# Interface design for a helical minibinder against a DUF1398 protein

## The starting interface

The starting design is a 76-residue minibinder, two helices joined by a loop, set against a DUF1398 domain-containing protein from Alphaproteobacteria. Every structure and outcome here is computed, and none rests on a binding measurement.

Target sequence: MTEEQKAVALACLRGAEDDSIAFPDGVGRLLAAGFERYAIDYARATAFYYLPSGESVELSANRIDAVIGERLDVIALRAAITEAQANGPDYSYARFSMKAMTAGCAGYLVSFSGRRALYWGRTGETHVEHFPD

Starting design: HHHEEDEEEAEEDREILRILARILDILNRIINRLKRRLREDPKASDEAYRLLFDLNRIYWDLWRIYYEIRRRLERR

Structure prediction before any mutation:
């Protein structure tokens, strides 16, 4: 993995965290740099960016000060996702993350080739949100 | 010169993508400005919230078009 690719991943992570790069913009930048997927682990405050080759980079993410709920509450999680997609005036990535964690989300994976996001909980329960057509 | 025609079409698609990216950047700045104004004004009108909703929908639609053209370019 080149230093340039690592820099793109870091820029996209920081841009998402400070709300300067919207999700579809970040997807486009990561795709252009050759990445196929990325993942967030809330408990470790870590993000992972993967190339198709199997190479990856691990980056420190901002720690969200929230407890991860015991079970995955899919209704609450979907509400948080819908709010994020609406991008209202009070939306932020931190606010989404707090709501997702409270709803029991321990982490998620965004697959560009799969055109979906997979959210997982502490029990192994999952929710899949597909990209729009 | 079929190769020249294919490359000319691909270059046109790349130019369209560059223009769309500029439009999307401008729209993102407009959206963020409106979000800030609404966040700071708790008595903003329903019309202002409706405008933000509409702009976000347009933003998503334009990104969808961007990705459709990009996929076409990648299949060449």
């Amino acid at each position: 993995m080149t230093e340039e690719q690592k820099a793109v991943a870091l820029a996209c992570l920081r841009g998402a965290e400070d709300d300067s790069i919207a999700f579809p913009d970040g997807v486009g930048r990561l795709l252009a740099a050759g990445f196929e997927r990325y993942a967030i682990d809330y408990a470790r405050a870590t993000a992972f960016y993967y190339l198709p080759s199997g190479e990856s980079v691990e980056l420190s993410a901002n720690r969200i000060d929230a407890v991860i709920g015991e079970r995955l509450d899919v209704i609450a999680l979907r509400a948080a996702i819908t709010e994020a997609q609406a991008n209202g005036p009070d939306y932020s990535y931190a606010r989404f993350s707090m709501k997702a964690m409270t709803a029991g989300c321990a982490g998620y994976l965004v697959s560009f080739s799969g055109r979906r996001a997979l959210y997982w909980g502490r029990t192994g329960e999952t929710h899949v949100e597909h990209f729009p057509d | 010169h079929h190769h020249e025609e294919d490359e000319e079409e691909a270059e046109e698609d790349r130019e369209i993508l560059r223009i769309l990216a500029r439009i999307l950047d401008i729209l993102n700045r407009i959206i963020n400005r409106l979000k800030r104004r609404l966040r700071e004004d708790p008595k903003a009108s329903d019309e202002a919230y409706r405008l933000l909703f509409d702009l976000n929908r347009i933003y998503w639609d334009l990104w969808r078009i961007y990705y459709e053209i990009r996929r076409r370019l990648e299949r060449r």

The binder's Lys35, Leu38, Arg39, Tyr49, Leu52 and Asn56 gather around the target's Asn87–Pro89 loop. Farther along the second helix, Tyr59, Trp60, Trp63, Tyr67 and Arg70 follow the target from Ala22 to Leu31, while Arg64 reaches its terminal Asp133. Each design mutates the best binder so far, the incumbent, and is compared with it.

## The face shared by both helices

Against the target, the p.Ala21Leu design is predicted to perform better than the starting binder, and it becomes the incumbent. Neither side chain at this first-helix position touches the target consistently, so contacts do not explain the gain. Leucine may improve packing within the binder.

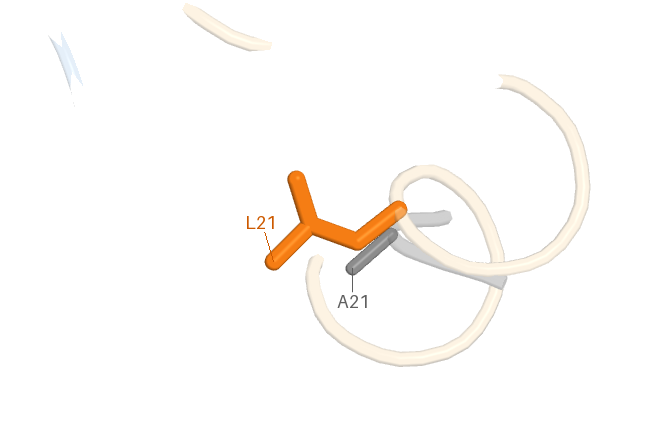
Binder mutation p.Ala21Leu, with no target residue near enough to draw; close-ups show the old side chain in gray, the new in orange and target residues in blue. Throughout, dashed lines are the polar contacts of just the one model drawn; some don't hold up in repeat predictions, and the text doesn't count them.

The next mutation, p.Asn28Ser, is classed by prediction as strongly affinity-reducing. Asparagine here in the first helix only grazes target Ser20, and serine makes no lasting contact. That small loss hardly accounts for the result, especially as the binder's Tyr59, Trp60 and Arg64 gain contacts.

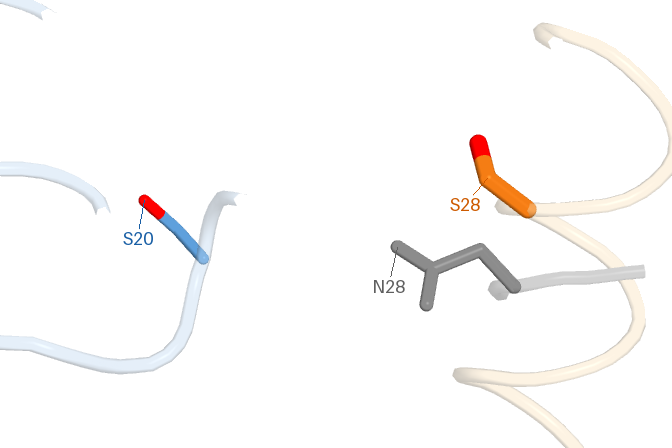
Binder mutation p.Asn28Ser beside target Ser20.

The predicted affinity conferred by p.Lys35Thr, p.Tyr59Ile and p.Arg70Phe together trails far behind the incumbent's. The original residues span the interface: Lys35 meets target Asn87 and Pro89, Tyr59 meets Ala22, and Arg70 meets Leu31. The variant cannot be placed reliably on the target, and no single mutation can be blamed.

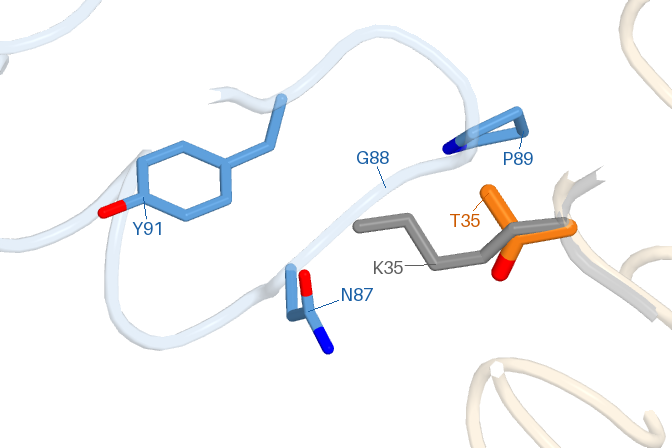
Binder mutation p.Lys35Thr near target Asn87, Pro89 and Tyr91, with the variant laid onto the earlier design's pose.

With p.Asp25Asn, p.Lys43Asn and p.Trp63Phe, modelled binding improves, and all three are carried forward. Where tryptophan lay against target Pro24 and Asp25, phenylalanine meets Pro24, Val27 and Phe131, a more uniformly nonpolar patch. The binder's new Asn25 brushes target Asp25 and Arg29, removing a negative charge near that aspartate, while Asn43 in the loop stays out of contact. Binder Leu21 now reaches target Gly28 and Arg29, and binder Asn28 bonds to the Ala22 backbone, although Tyr67 loses its backbone hydrogen bonds. The credit cannot be divided among the mutations.

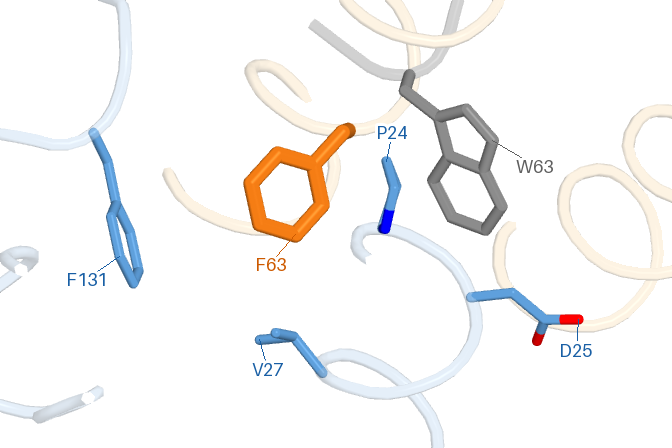
Binder mutation p.Trp63Phe among target Pro24, Asp25, Val27 and Phe131.

## The far end and middle of the second helix

The p.Arg70His design is expected to outperform the incumbent and takes its place. Histidine keeps arginine's contact with target Leu31 and adds a hydrogen bond to its backbone, while binder Tyr66 also settles against Leu31. A compact ring with polar nitrogens plausibly suits this spot better than a long, flexible cation.

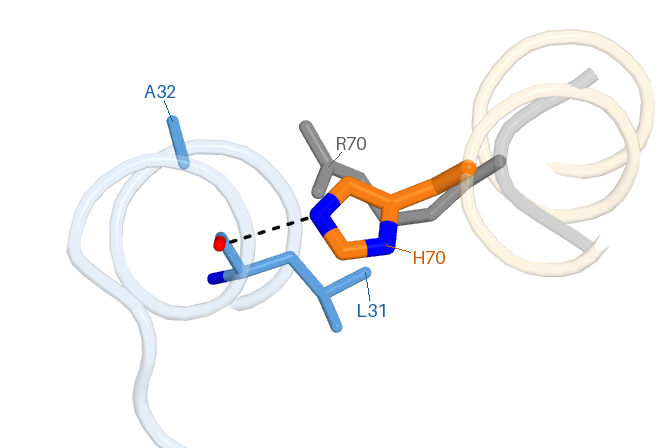
Binder mutation p.Arg70His beside target Leu31 and Ala32.

For p.Arg71Glu, the computed classification is affinity-neutral, so arginine stays. It donates a hydrogen bond to the backbone of target Ser113 but sits near the like-charged Arg115. Glutamate forms no steady contact, and binder His70 loses its bond to Leu31. Relief from repulsion may offset the lost bonds.

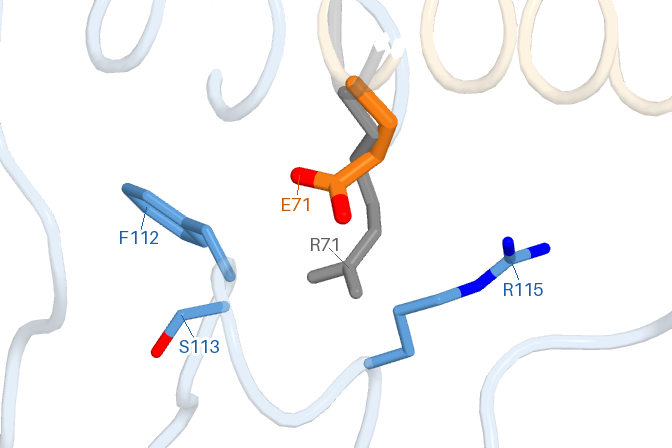
Binder mutation p.Arg71Glu near target Phe112, Ser113 and Arg115.

The affinity predicted for p.Phe63Met falls far short of the incumbent's. Phenylalanine lies against target Pro24 and Val27, whereas methionine keeps only Pro24. The binder's Tyr67 picks up Val27, but its Leu21, Asn25 and Asn28 all lose contacts. A rigid ring may help seat both helices in a way that a flexible chain cannot.

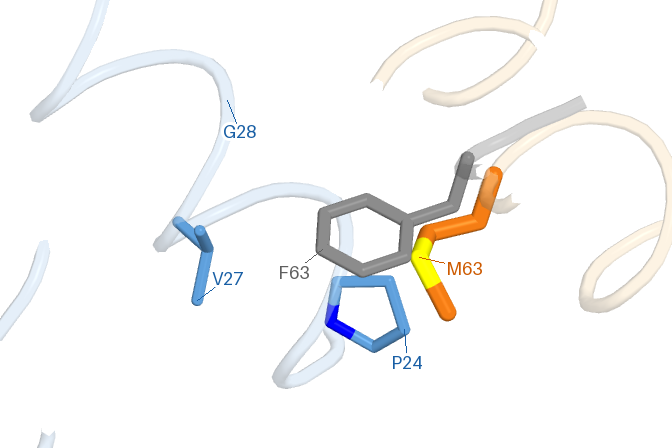
Binder mutation p.Phe63Met beside target Pro24, Val27 and Gly28.

When p.Leu52Ile, p.Tyr66Arg and p.Glu74Asn are combined, predicted binding worsens sharply. In the incumbent, Leu52 rests on target Gly88 and Pro89, Tyr66 covers Gly28 and Leu31 and bonds to the Gly28 backbone, and Glu74 is uninvolved. No dependable pose emerges for the variant. Disturbing both ends of the interface at once is a possible cause.

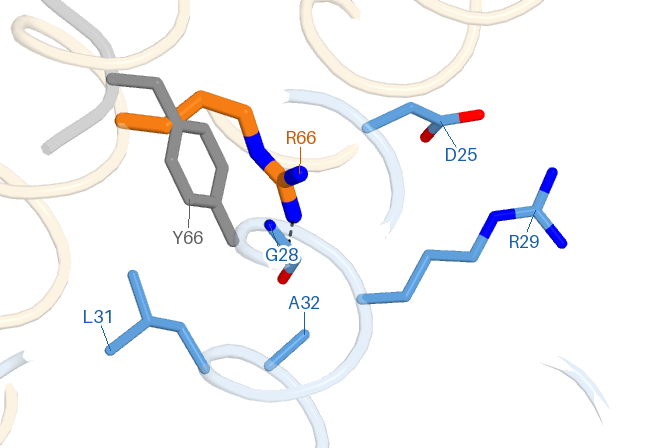
Binder mutation p.Tyr66Arg near target Gly28, Arg29 and Leu31.

## The Asn87 loop and the Ala22–Pro24 surface

The design carrying p.Lys35Gln, p.Tyr59His and p.Arg64Gln performs far worse than the incumbent in prediction, and it sits differently on the target. Position 35 trades target Asn87, Pro89 and Tyr91 for a hydrogen bond to Arg95. Position 59 leaves Ala22, Pro24 and Asp25 to bond with Glu83, and position 64 loses its light touch on Pro132 and Asp133. The new bonds belong to another pose and say little about the original site.

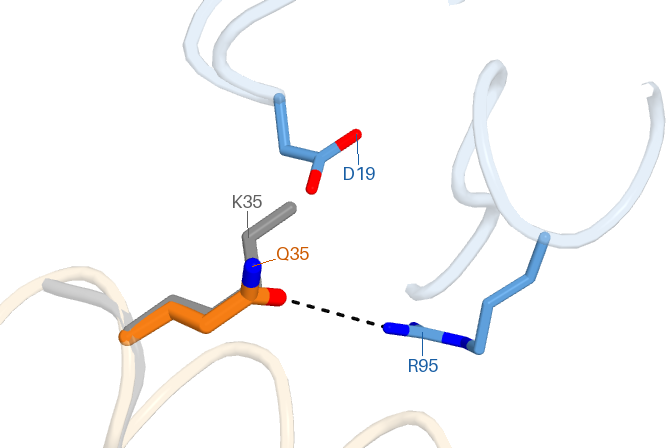
Binder mutation p.Lys35Gln with target Asp19 and Arg95, the old binder laid onto the new pose.

Together, p.Asn28Trp, p.Tyr49Val and p.Tyr59Asn are predicted to be affinity-reducing. Tryptophan spreads over target Ser20 to Ala22 and Asn87 and bonds to the Asp19 backbone, replacing asparagine's bonds to the Ser20 and Ala22 backbone. Meanwhile valine loses the tyrosine's contact with target Pro89, and binder Asn59 only skims Ala22 and Pro24. Whatever the larger ring offers, the combination does not benefit overall.

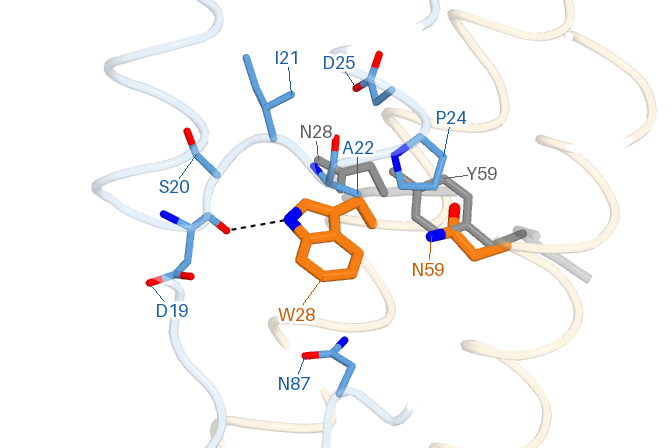
Binder mutations p.Asn28Trp and p.Tyr59Asn along target Asp19 to Ala22, Pro24, Asp25 and Asn87.

## Around Arg115 and the target's Gly28 helix

The modelled affinity conferred by p.Arg71Pro trails the incumbent's. Like glutamate, proline gives up the bond to target Ser113, but here the binder's Tyr66 and His70 both lose interactions with Leu31. Proline lacks the backbone NH that a helix needs, so local distortion is the likelier cause than the missing arginine.

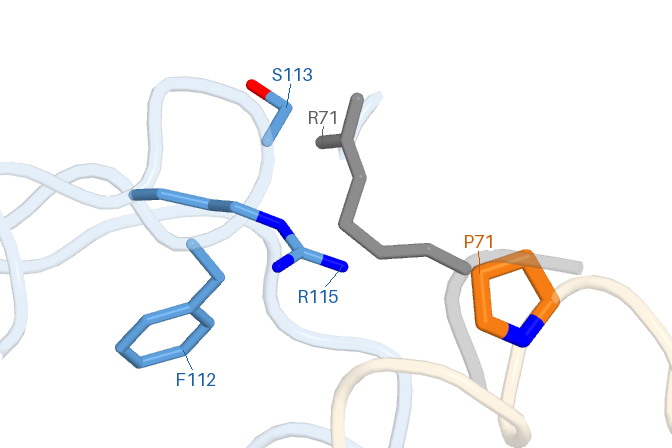
Binder mutation p.Arg71Pro near target Phe112, Ser113 and Arg115.

With p.Arg71His, predicted binding holds, and the incumbent is kept. Histidine loses both the bond to target Ser113 and the proximity to Arg115, with no changes elsewhere. The side chain at this position appears dispensable as long as the helix is preserved.

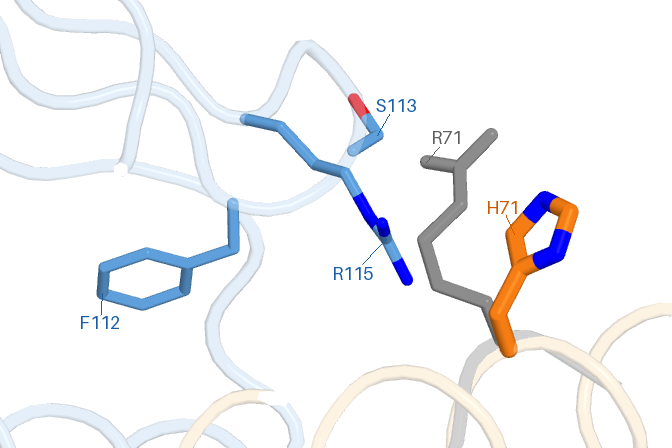
Binder mutation p.Arg71His near target Phe112, Ser113 and Arg115.

The p.Leu21Ser design is expected to perform far worse than the incumbent. Leucine by now lies against target Gly28 and Arg29, and serine holds neither. The binder's Asn25, Asn28 and Tyr66 lose contacts too. Since leucine also outdid alanine, nonpolar bulk here probably supports the surrounding interface.

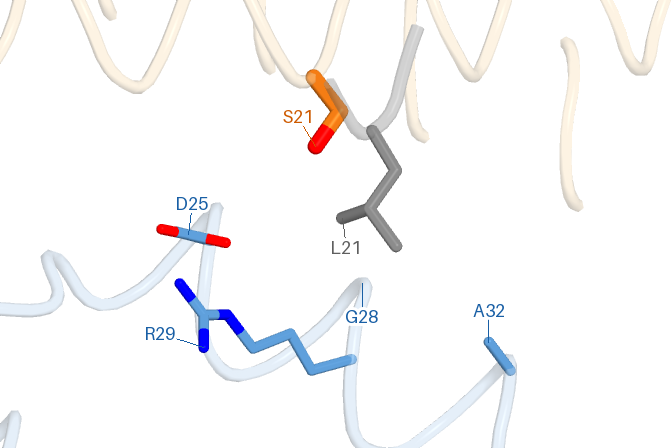
Binder mutation p.Leu21Ser facing target Asp25, Gly28, Arg29 and Ala32.

The mutation p.Tyr67Leu is classed by prediction as affinity-enhancing and joins the incumbent. Tyrosine touches target Leu31, Phe112, Arg115 and Phe131 and bonds to the Phe112 backbone. Leucine fits against Arg115, Phe131 and Pro132, and its own backbone accepts a hydrogen bond from Arg115. Binder Phe63 extends to target Phe23 and Pro132, while Asn56 shifts from Asn87 to the Gln85 backbone. The smaller side chain may let the helix settle more snugly into this hydrophobic patch.

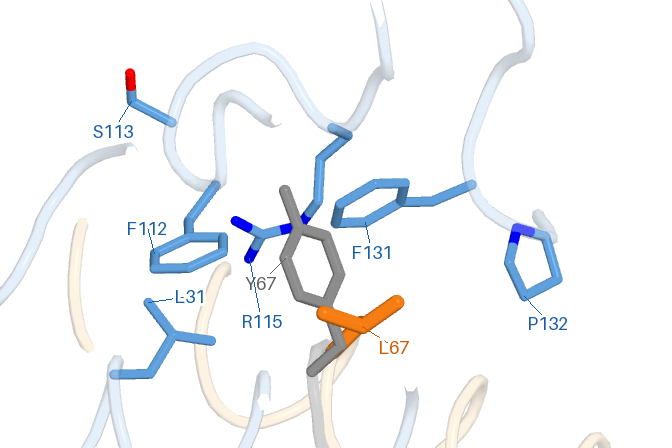
Binder mutation p.Tyr67Leu among target Leu31, Phe112, Arg115, Phe131 and Pro132.

## Across the interface, from Pro89 to Phe131

The predicted affinity with p.Tyr59His roughly equals the incumbent's, and tyrosine is retained. Histidine keeps target Pro24 but gives up Ala22 and the bond to the Asp25 backbone. Binder Asn56 returns to Asn87, while Asn32 and Lys35 lose bonds to the target backbone. A smaller ring seems sufficient, which suggests that this mutation alone did not cause the earlier change of pose.

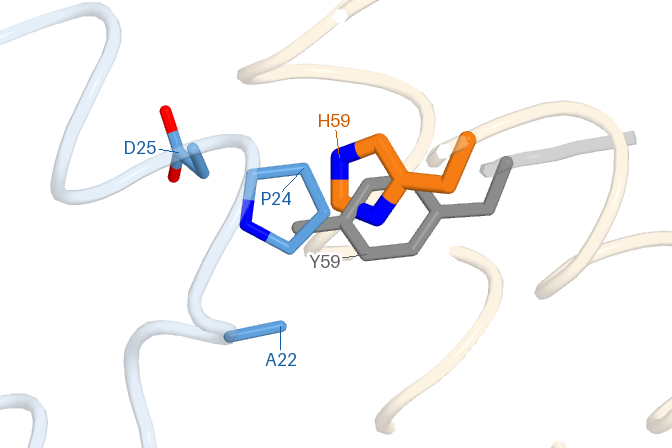
Binder mutation p.Tyr59His beside target Ala22, Pro24 and Asp25.

With p.Lys35Leu, modelled binding worsens. Lysine lies along target Asn87 and Pro89 and hydrogen-bonds to Asn87 and the Tyr91 backbone. Leucine retains only Pro89, and binder Asn32 loses its bond to the Asp19 backbone. This loop seems to need both reach and a polar tip, which the threonine and glutamine tried in combination would also supply less fully than lysine.

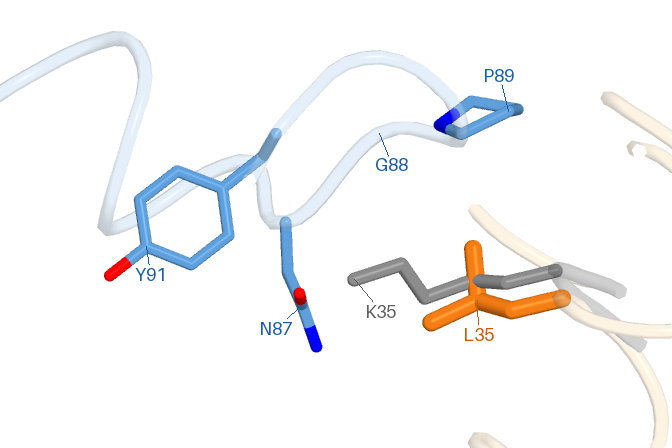
Binder mutation p.Lys35Leu against target Asn87, Gly88, Pro89 and Tyr91.

Revisited alongside Leu67, the p.Phe63Met design is predicted to perform worse than the incumbent, though less severely than before. Methionine keeps target Phe23, Pro24, Val27 and Phe131 but loses Pro132, as do the binder's Arg64 and Leu67. Both comparisons suggest that shape matters here as well as hydrophobicity.

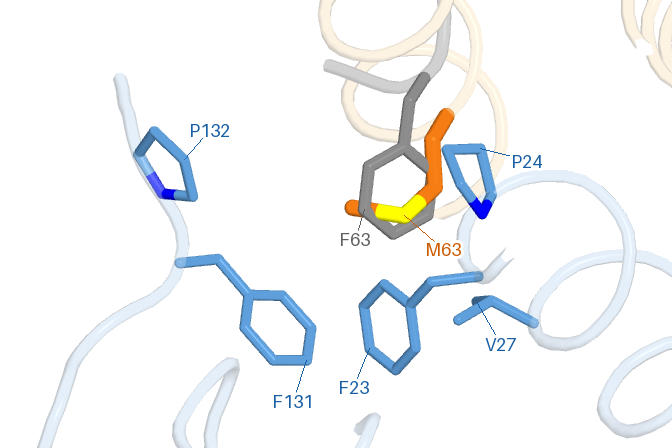
Binder mutation p.Phe63Met among target Phe23, Pro24, Val27, Phe131 and Pro132.

For p.Glu68Asp, the computed classification is affinity-neutral, and it is not adopted. Aspartate forms a salt bridge with target Arg115 where glutamate had no stable partner. However, the binder's Phe63, Arg64 and Leu67 all lose Pro132, so the ion pair may merely compensate for poorer packing.

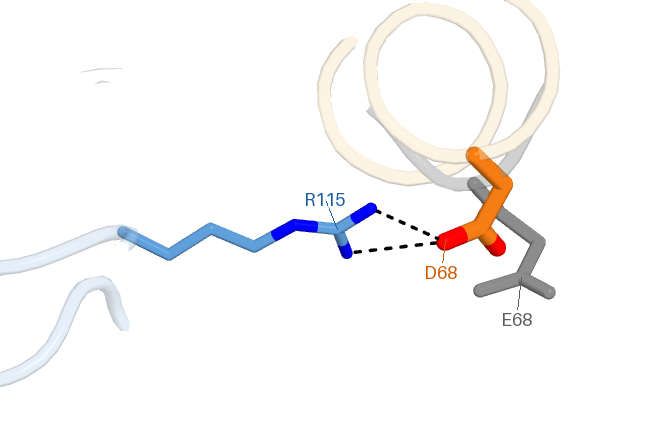
Binder mutation p.Glu68Asp beside target Arg115.

The expected affinity with p.Tyr66Asp falls below the incumbent's. Tyrosine covers target Gly28 and bonds to its backbone, while aspartate only grazes Gly28 and Leu31, and binder Leu67 loses Arg115 and Pro132. Glycine leaves a flat surface that probably suits a ring better than a short, charged group.

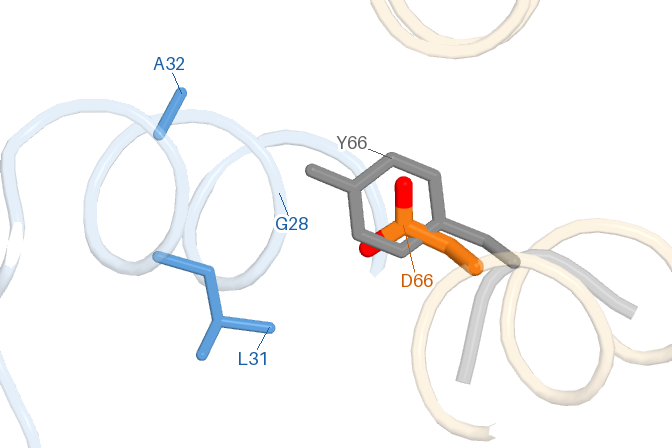
Binder mutation p.Tyr66Asp near target Gly28, Leu31 and Ala32.

## The resulting interface

The best design overall carries p.Ala21Leu, p.Asp25Asn, p.Lys43Asn, p.Trp63Phe, p.Tyr67Leu and p.Arg70His. It is predicted to bind far better than the starting design, with a confidently modelled interface.

Final design: HHHEEDEEEAEEDREILRILLRILNILNRIINRLKRRLREDPNASDEAYRLLFDLNRIYWDLFRIYLEIHRRLERR

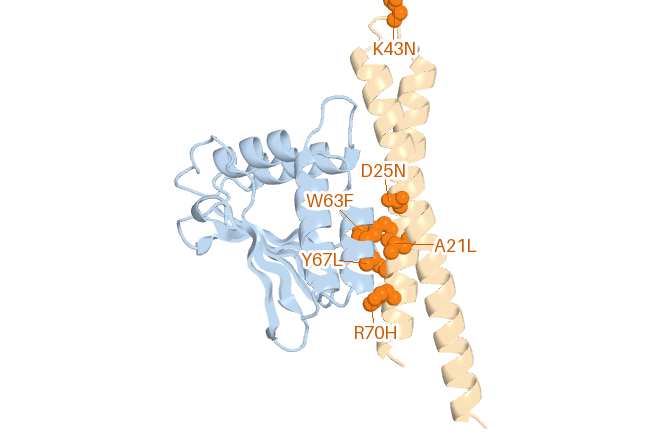
The whole final complex, with the target in pale blue, the binder in pale orange and side chains that differ from the start as orange spheres.

The predictions favor a closely fitted hydrophobic center. Binder Phe63 occupies the patch formed by target Phe23, Pro24, Val27, Phe131 and Pro132, with Leu67 preferred to tyrosine beside it. Trp60 also contributes contacts, although it is never varied. Along the target's Gly28–Leu31 stretch, the favored binder residues are a bulky, nonpolar Leu21, an aromatic Tyr66 and a compact His70.

Around that center, the predictions favor side chains that can form hydrogen bonds. Binder Asn28 reaches the backbone of target Ser20 and Ala22, and Asn25, never tested alone, bonds to target Asp25. The long Lys35 engages the Asn87–Tyr91 loop, while binder Leu38, Arg39, Tyr49 and Leu52 enclose Pro89.

There is latitude at binder position 59 for histidine, at 68 for aspartate and at 71 for glutamate or histidine, though none brings a predicted gain. The modelled outcomes argue against serine at binder position 21 or 28, leucine at 35, methionine at 63, aspartate at 66 and proline at 71, and against changing several of the contacts at the interface's ends at once.